# Minibinder mutations against alpha N-terminal protein methyltransferase 1

The target was alpha N-terminal protein methyltransferase 1 from Sordariomycetes.

Target sequence: MSNSQTPQPDSLIEAEKCKQYWETVDSSDNGMLGGVLSIMPSVSRIDLQGSRTFLARLNIGVKTGRQRIPRVLEGGAGIGRITEGLLLKLADQVDVVEPVVKFTDVLKGKPGVGEIHNVGLEQWRPSEGASYDLIWIQWCIGHLNDAEVVEFLERCKSVLDKEHGIIVFKENLSTWGQDKFDELDGSVTREDEKFQQLFKRAGLKIIKSDMQRGFPVVKNRQLLPLKMYALRPDISLMFEKGFLLSL

Starting binder: MDLDPDVKEELAKHAQGPTLKFEATDEDDGGKKRRLTLHPDGSISAIDPSSDSPAALAEDAEDIVEILAA

Structure prediction before any mutation:
């Protein structure tokens, strides 16, 4: 029997409808794919700067005495805005997960772009032996239901570098007082409290978080709140399961 | 809702690969909040589509263009 009289917003996600939405973008005559460099210069610039500042506070970037890190995974890379604008500038290799082949065509052959996984995040599985110093997930997780988010994060956790690996999760926060499903793009916008629950379920803890600042406000219109979370495996849960019991 | 083609074209220039989501507060309607999605093709949709007027949505589009162009 169902445990809820009102469906949870994440249960309304339908993978085929999400695929159909993005296939419509892929086949559009608007011609924006594959090289329009001036799209959204202010929003992208402000977003990327906030990301750089957040990473610097994690000792990642040129100011930490470490110019490059070995390997990054980017989930939901799209046409590579973050790939090129941020990640390739700090990493020797960036692997990407992006279901739409046309979006990643512009990344093929670029120096530093490694593996391209043209699958949805829910279907992505790491290559054998993969190890990542940074995993970046931004503006893409809303197409996964809660269980899929946890499973995806567990897979990410399994391939983090043991000494330096960090997952960075950057996503809109719901301002509805609850998680909210968008019927047209097929995604869910989640509350901060929901993300904290999902991270805990995946065995991850937040080591740092911050709100993105600097987006313009025009006549009381603004982007939804955008929050960055830095995540690592939750060692305290490992101690509760193994260490405390042995004492 | 069909936006002015020039506004829609300008919005498409500022869209990112993922959709963008906005919150608008209507001071003339008691501070009522509306939330909007800007799609990659430049179209805008209301996330809570119960009573939004085409005129209000068109004004939202113009202000969103100003946000993206700032």

All structures and binding outcomes here were predicted, and none was measured.

## A24L/H39F

The A24L/H39F variant ranked far below the starting design and had no reliable pose. Binder H39 had hydrogen-bonded to and rested against target Y21, while binder A24 only grazed target N220 and R221. Phenylalanine cannot make that hydrogen bond, and leucine needs more room than alanine, so either mutation could have been responsible.

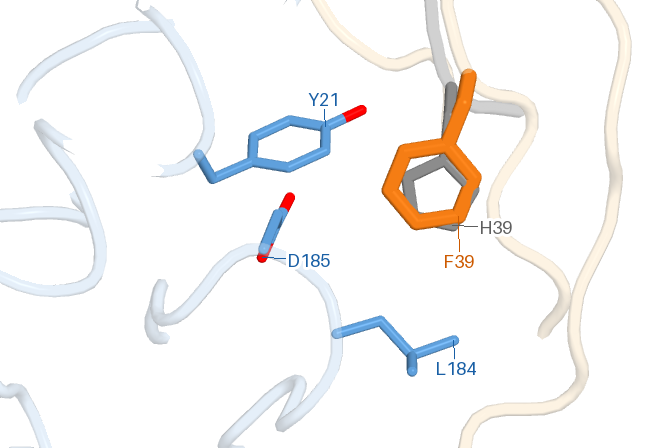
H39F near target Y21, L184 and D185, with the old side chain in gray, the new one in orange and target residues in blue. Only one of the repeated predictions is pictured each time, with dashes for its possible hydrogen bonds; the description keeps to bonds found in a majority of the models.

## F22N/R35Y/P40F

F22N/R35Y/P40F was predicted to be strongly deleterious, leaving the binder's placement uncertain. In the parent, F22 lay against target Q222 and L223, R35 hydrogen-bonded to target T175, and P40 nestled against target Y21, W22 and V25. Losing nonpolar surface at position 22 or crowding the loop at position 40 may have unseated the binder.

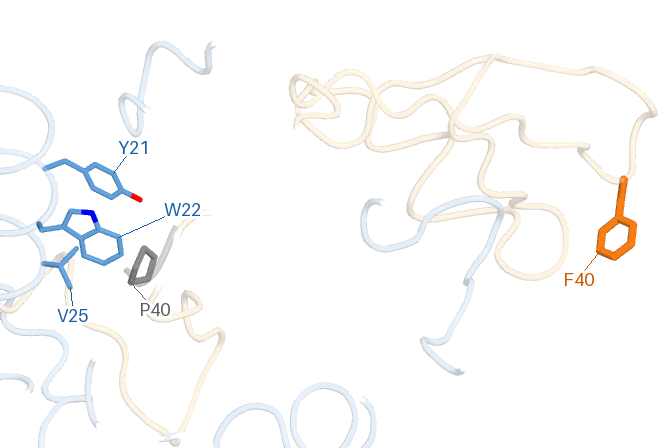
P40F, overlaid on the parent's pose, with target Y21, W22 and V25.

## E23D/D26N

E23D/D26N scored below the parent. The shorter D23 kept the hydrogen bond to target T175 and the backbone pairing with target Q222, and added contact with target L224. Binder position 26 had no lasting contact in either form. Nearby, binder R35 lost its bond to the T175 backbone as binder K33 gained one, and binder I47 left target W176. This reshuffling may have contributed, but the contacts gave no clear cause.

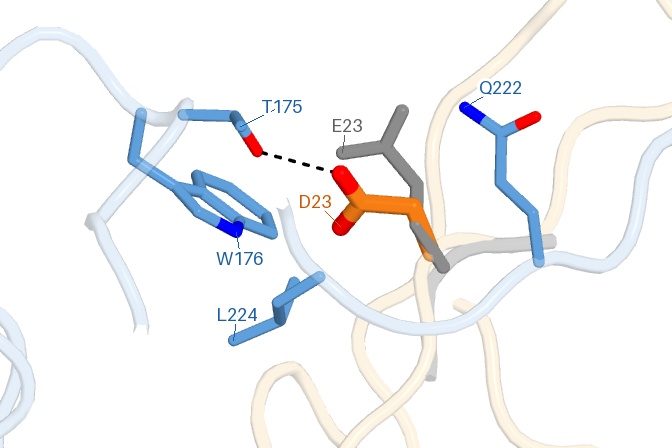
E23D with target T175, W176, Q222 and L224.

## E23R/D63N

The predicted effect of E23R/D63N was strongly negative, and no dependable complex emerged. E23R reversed the charge of the binder side chain that bonded to target T175, while D63N removed the charge behind salt bridges to target K219 and R221. Their effects could not be separated.

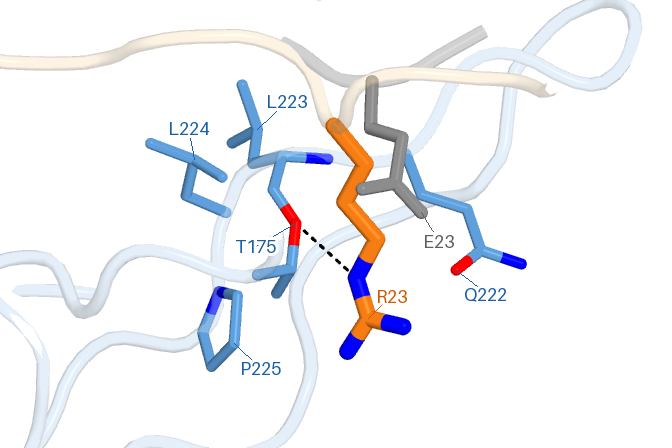
E23R with target T175, Q222, L223, L224 and P225.

## A24V/A46P/S50D

A24V/A46P/S50D ranked higher and became the parent. Where alanine had scarcely reached the target, V24 packed against target R221. Valine suits a β-strand and can cover the nonpolar part of an arginine side chain, which plausibly helped. Binder H14 also shifted from target M40 to P41. Binder positions 46 and 50 made no persistent contacts, though they could have acted through the fold.

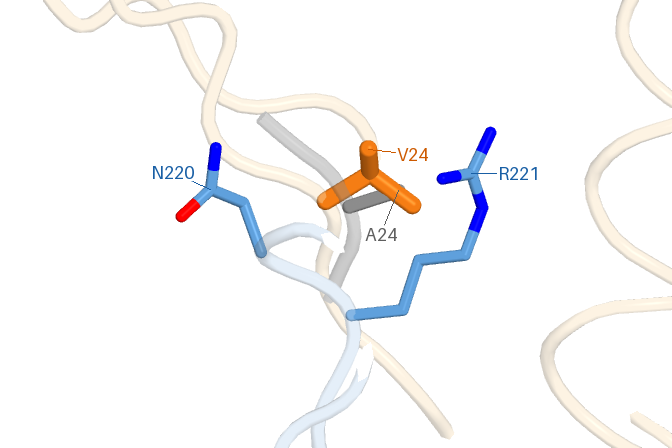
A24V with target N220 and R221.

## F22Y/E27I

F22Y/E27I scored far below the new parent and could not be placed with confidence. Binder F22 had packed against target Q222 and L223, and binder E27 against target N220. Tyrosine's added hydroxyl may have been hard to accommodate, although isoleucine in the loop at position 27 could also have mattered.

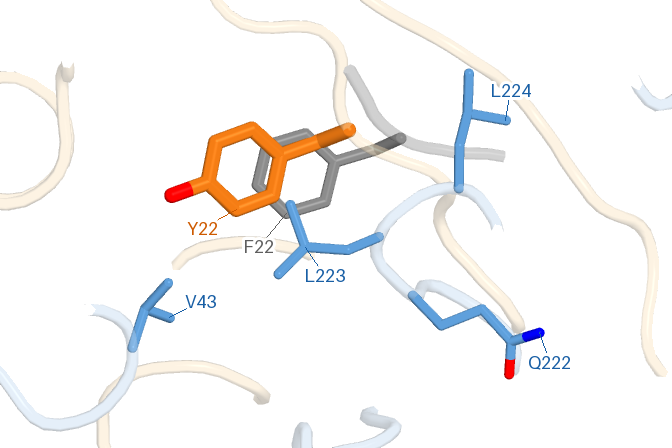
F22Y, overlaid on the parent's pose, with target V43, Q222, L223 and L224.

## F22E/D60S

The F22E/D60S variant was predicted to bind much worse, without a trustworthy pose. It put a charge where the binder's phenyl ring had met target Q222 and L223, and removed the acid through which D60 paired with target R221. Both changes were chemically plausible causes.

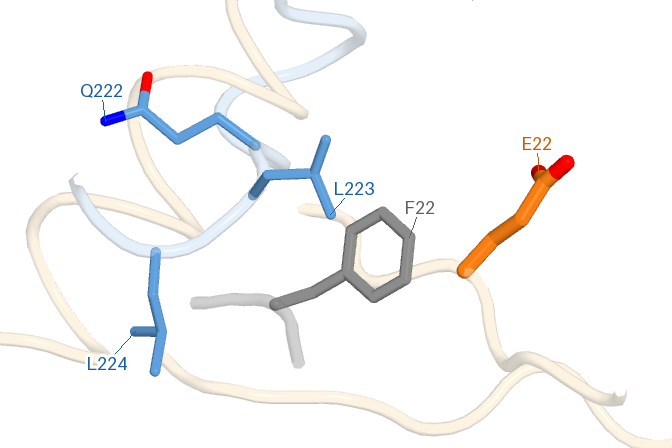
F22E, overlaid on the parent's pose, with target Q222, L223 and L224.

## F22L/E23P/D60N

F22L/E23P/D60N ranked far lower, and its position on the target was unresolved. Binder E23 had paired its backbone with target Q222. Proline lacks the amide hydrogen used in strand pairing, making E23P a likely contributor. The variant also gave up the ring at position 22 and the charge that linked D60 to target R221.

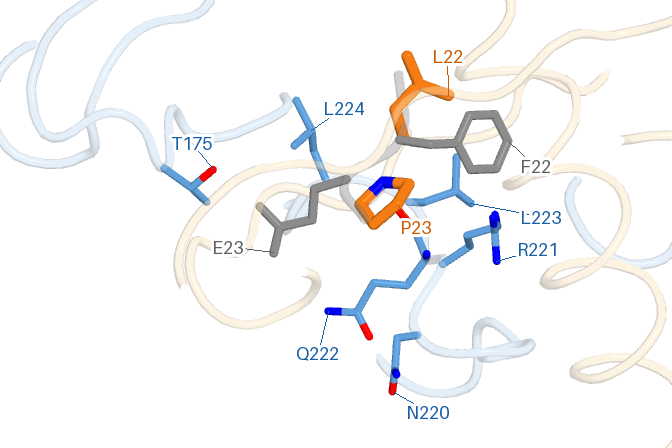
E23P and F22L, overlaid on the parent's pose, with target T175 and N220 through L224.

## V7L/H14L

V7L/H14L was predicted to be beneficial and was carried forward. Both mutations lay in the binder's first helix, where position 7 stayed clear of the target and L14 kept histidine's contact with target P41. Leucine favors helices and may have matched the nonpolar proline ring better. Binder Q16 gained a hydrogen bond to the backbone of target V36, while binder T19 lost contact with target D185, and binder A70 with target P216.

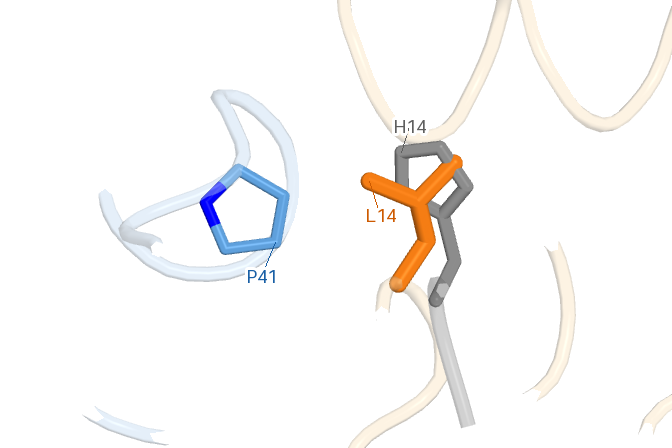
H14L with target P41.

## P18E/L20F

P18E/L20F was predicted to be neutral, so the parent stayed. Binder E18 retained the contact with target W139 and added a salt bridge to target R81. Binder F20 reached target V43 as well as leucine's partners, W139 and L223. These extra contacts brought no net gain, perhaps because burying a charge or fitting a larger ring carried a cost.

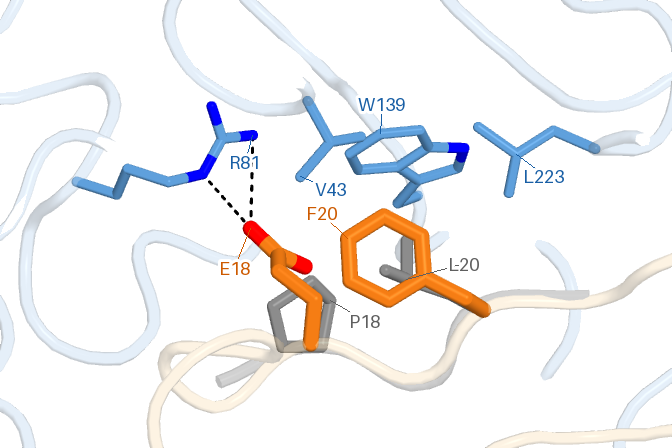
L20F and P18E with target V43, R81, W139 and L223.

## G17A/F22L/D63E

G17A/F22L/D63E ranked below the parent. Binder A17 only brushed target M32, and L22 still touched target Q222 and L223, though possibly less snugly than phenylalanine. E63 kept the salt bridge to target K219 but not the one to R221. Binder L14 also lost target P41, and binder Q16 its bond to target V36. No single loss could be blamed, but leucine at position 22 was evidently compatible with a modelled complex.

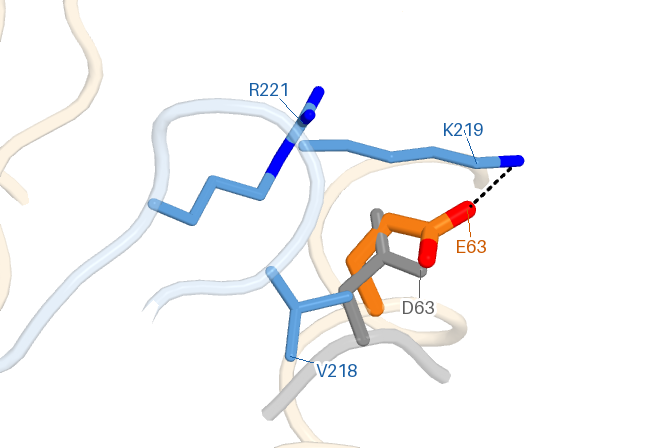
D63E with target V218, K219 and R221.

## T19S/E27P/R35Y

T19S/E27P/R35Y scored about level with the parent and was not kept. Binder S19 traded packing against target Y21 and W22 for a hydrogen bond to target D185, and P27 stayed against target N220. Like arginine, Y35 hydrogen-bonded to target T175 and lay against W176, and it also reached L224. Position 35 therefore seemed not to need a positive charge, and R35Y became a less likely cause of the F22N/R35Y/P40F result.

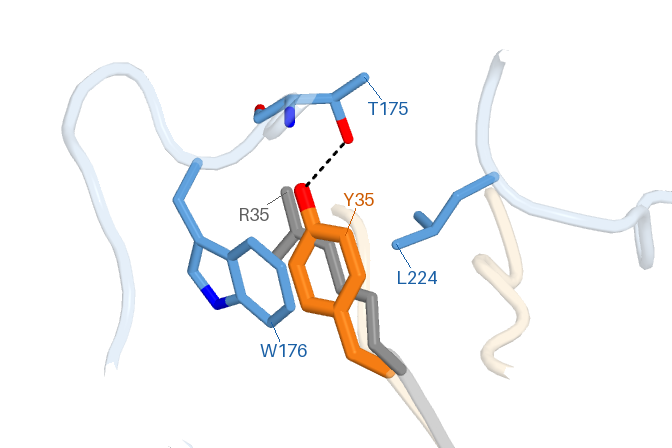
R35Y with target T175, W176 and L224.

## G17L/P18E/D63A

The predicted effect of G17L/P18E/D63A was positive, and it became the parent. Glycine at binder position 17 had only skimmed target W22, whereas leucine packed against the nonpolar target residues M32 and I79. E18 again paired with target R81. A63 gave up the salt bridges to target K219 and R221 but still packed against V218 and R221, so those bridges were dispensable here.

Because P18E had already appeared in a neutral variant, the new L17 packing was an attractive explanation. Alanine might also have steadied the binder's second helix, and neither mutation was tested alone.

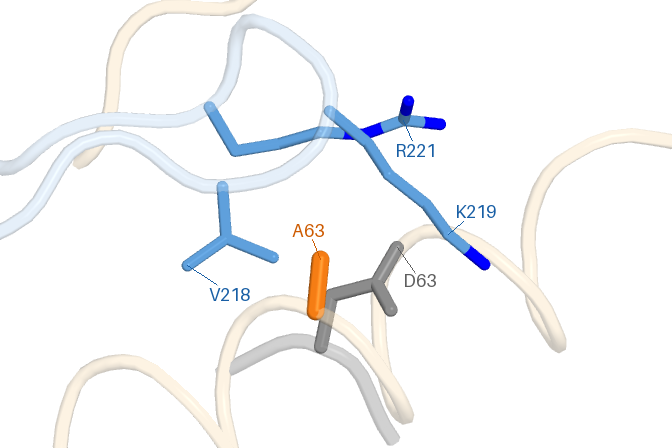
D63A with target V218, K219 and R221.

## F22Y/E59F/L68E

F22Y/E59F/L68E was predicted to bind far worse. Binder Y22 kept its contacts with target Q222 and L223, but F59 could not reproduce glutamate's salt bridge to target R221. Binder L68 had packed against target V43 and made backbone hydrogen bonds with S42 and V43, whereas E68 only grazed P41 and S42. Replacing that nonpolar anchor with a charge probably hurt, and binder L14 and Q16 also lost their hold on target P41 and V36, respectively.

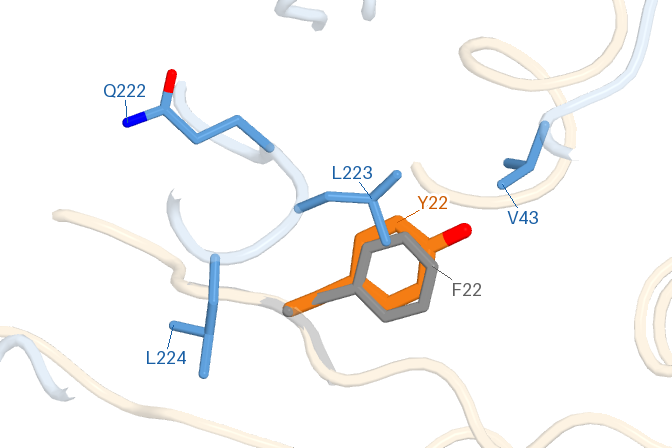
F22Y with target V43, Q222, L223 and L224.

## H39Y/P46V/A70E

H39Y/P46V/A70E ranked much lower than the parent. Binder Y39 touched target Y21, L184 and D185 and hydrogen-bonded to D182, but lacked histidine's bond to Y21. V46 remained off the interface, and E70 gained a backbone hydrogen bond to target S42. Meanwhile binder L20 lost target L223, and binder Q16 lost target S44 and R81. The larger ring may have displaced the binder, which would also fit the H39F variant, though neither was a single mutant.

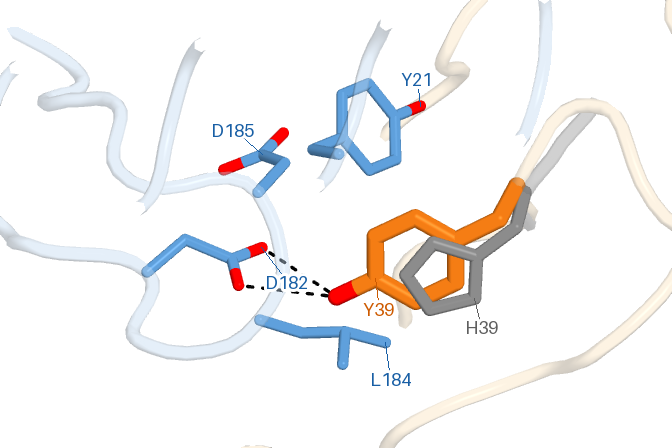
H39Y with target Y21, D182, L184 and D185.

## E18M/P49D/S51D

E18M/P49D/S51D ranked about the same as the parent, which was retained. Binder M18 packed against target R81 and W139 without a salt bridge, and the two new loop aspartates made no stable target contacts. Binder L17 gained contact with target S27, while binder Q16 lost target V36 and R81. As with P18E/L20F, the salt bridge at position 18 seemed to matter little.

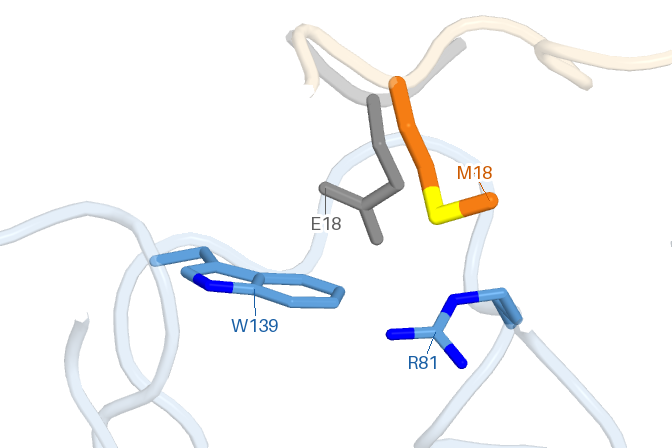
E18M with target R81 and W139.

## The final design

The best design combined A24V/A46P/S50D, V7L/H14L and G17L/P18E/D63A. It ranked far above the start, and its interface was predicted with confidence.

Final binder: MDLDPDLKEELAKLAQLETLKFEVTDEDDGGKKRRLTLHPDGSISPIDPDSDSPAALAEDAEAIVEILAA

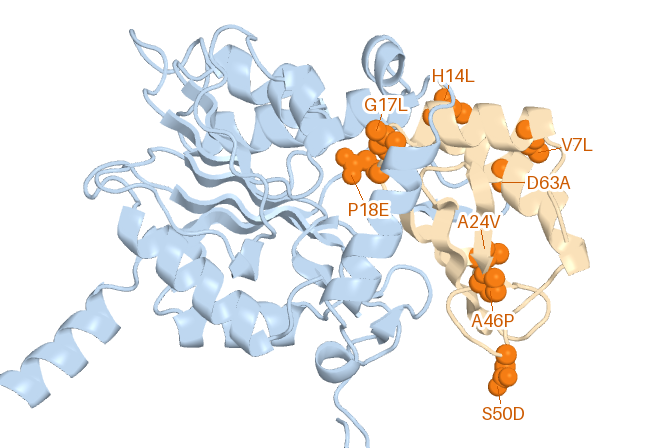
The final complex, with the target in pale blue, the binder in pale orange and side chains that differ from the start as orange spheres.

## What the predictions favor on this target

The predictions favor a binder strand whose backbone at positions 21, 23 and 25 pairs with target L224, Q222 and N220. Along it, they favor a hydrophobic residue at 20 against target W139 and L223, phenylalanine at 22, glutamate at 23 by target T175, and valine at 24 against target R221. Binder K21, paired with target D182 and D185, was never varied.

Around that strand, the preferred design places leucines at 14, 17 and 68 against target P41, M32 and I79, and V43, respectively. It keeps binder H39 and P40 against target Y21, and acids at 59 and 60 near target R221. Position 63 can be alanine, position 18 accepts proline, glutamate or methionine against target W139, and position 35 accepts arginine or tyrosine bonded to target T175.

The predictions argue against replacing binder F22 or E23, putting larger rings at 39 or 40, removing the acids at 59 or 60, and placing a charge at 68. Every variant carried several mutations, so these preferences remain inferences. Overall, preserved strand pairing and well-fitted nonpolar packing look more useful than extra salt bridges.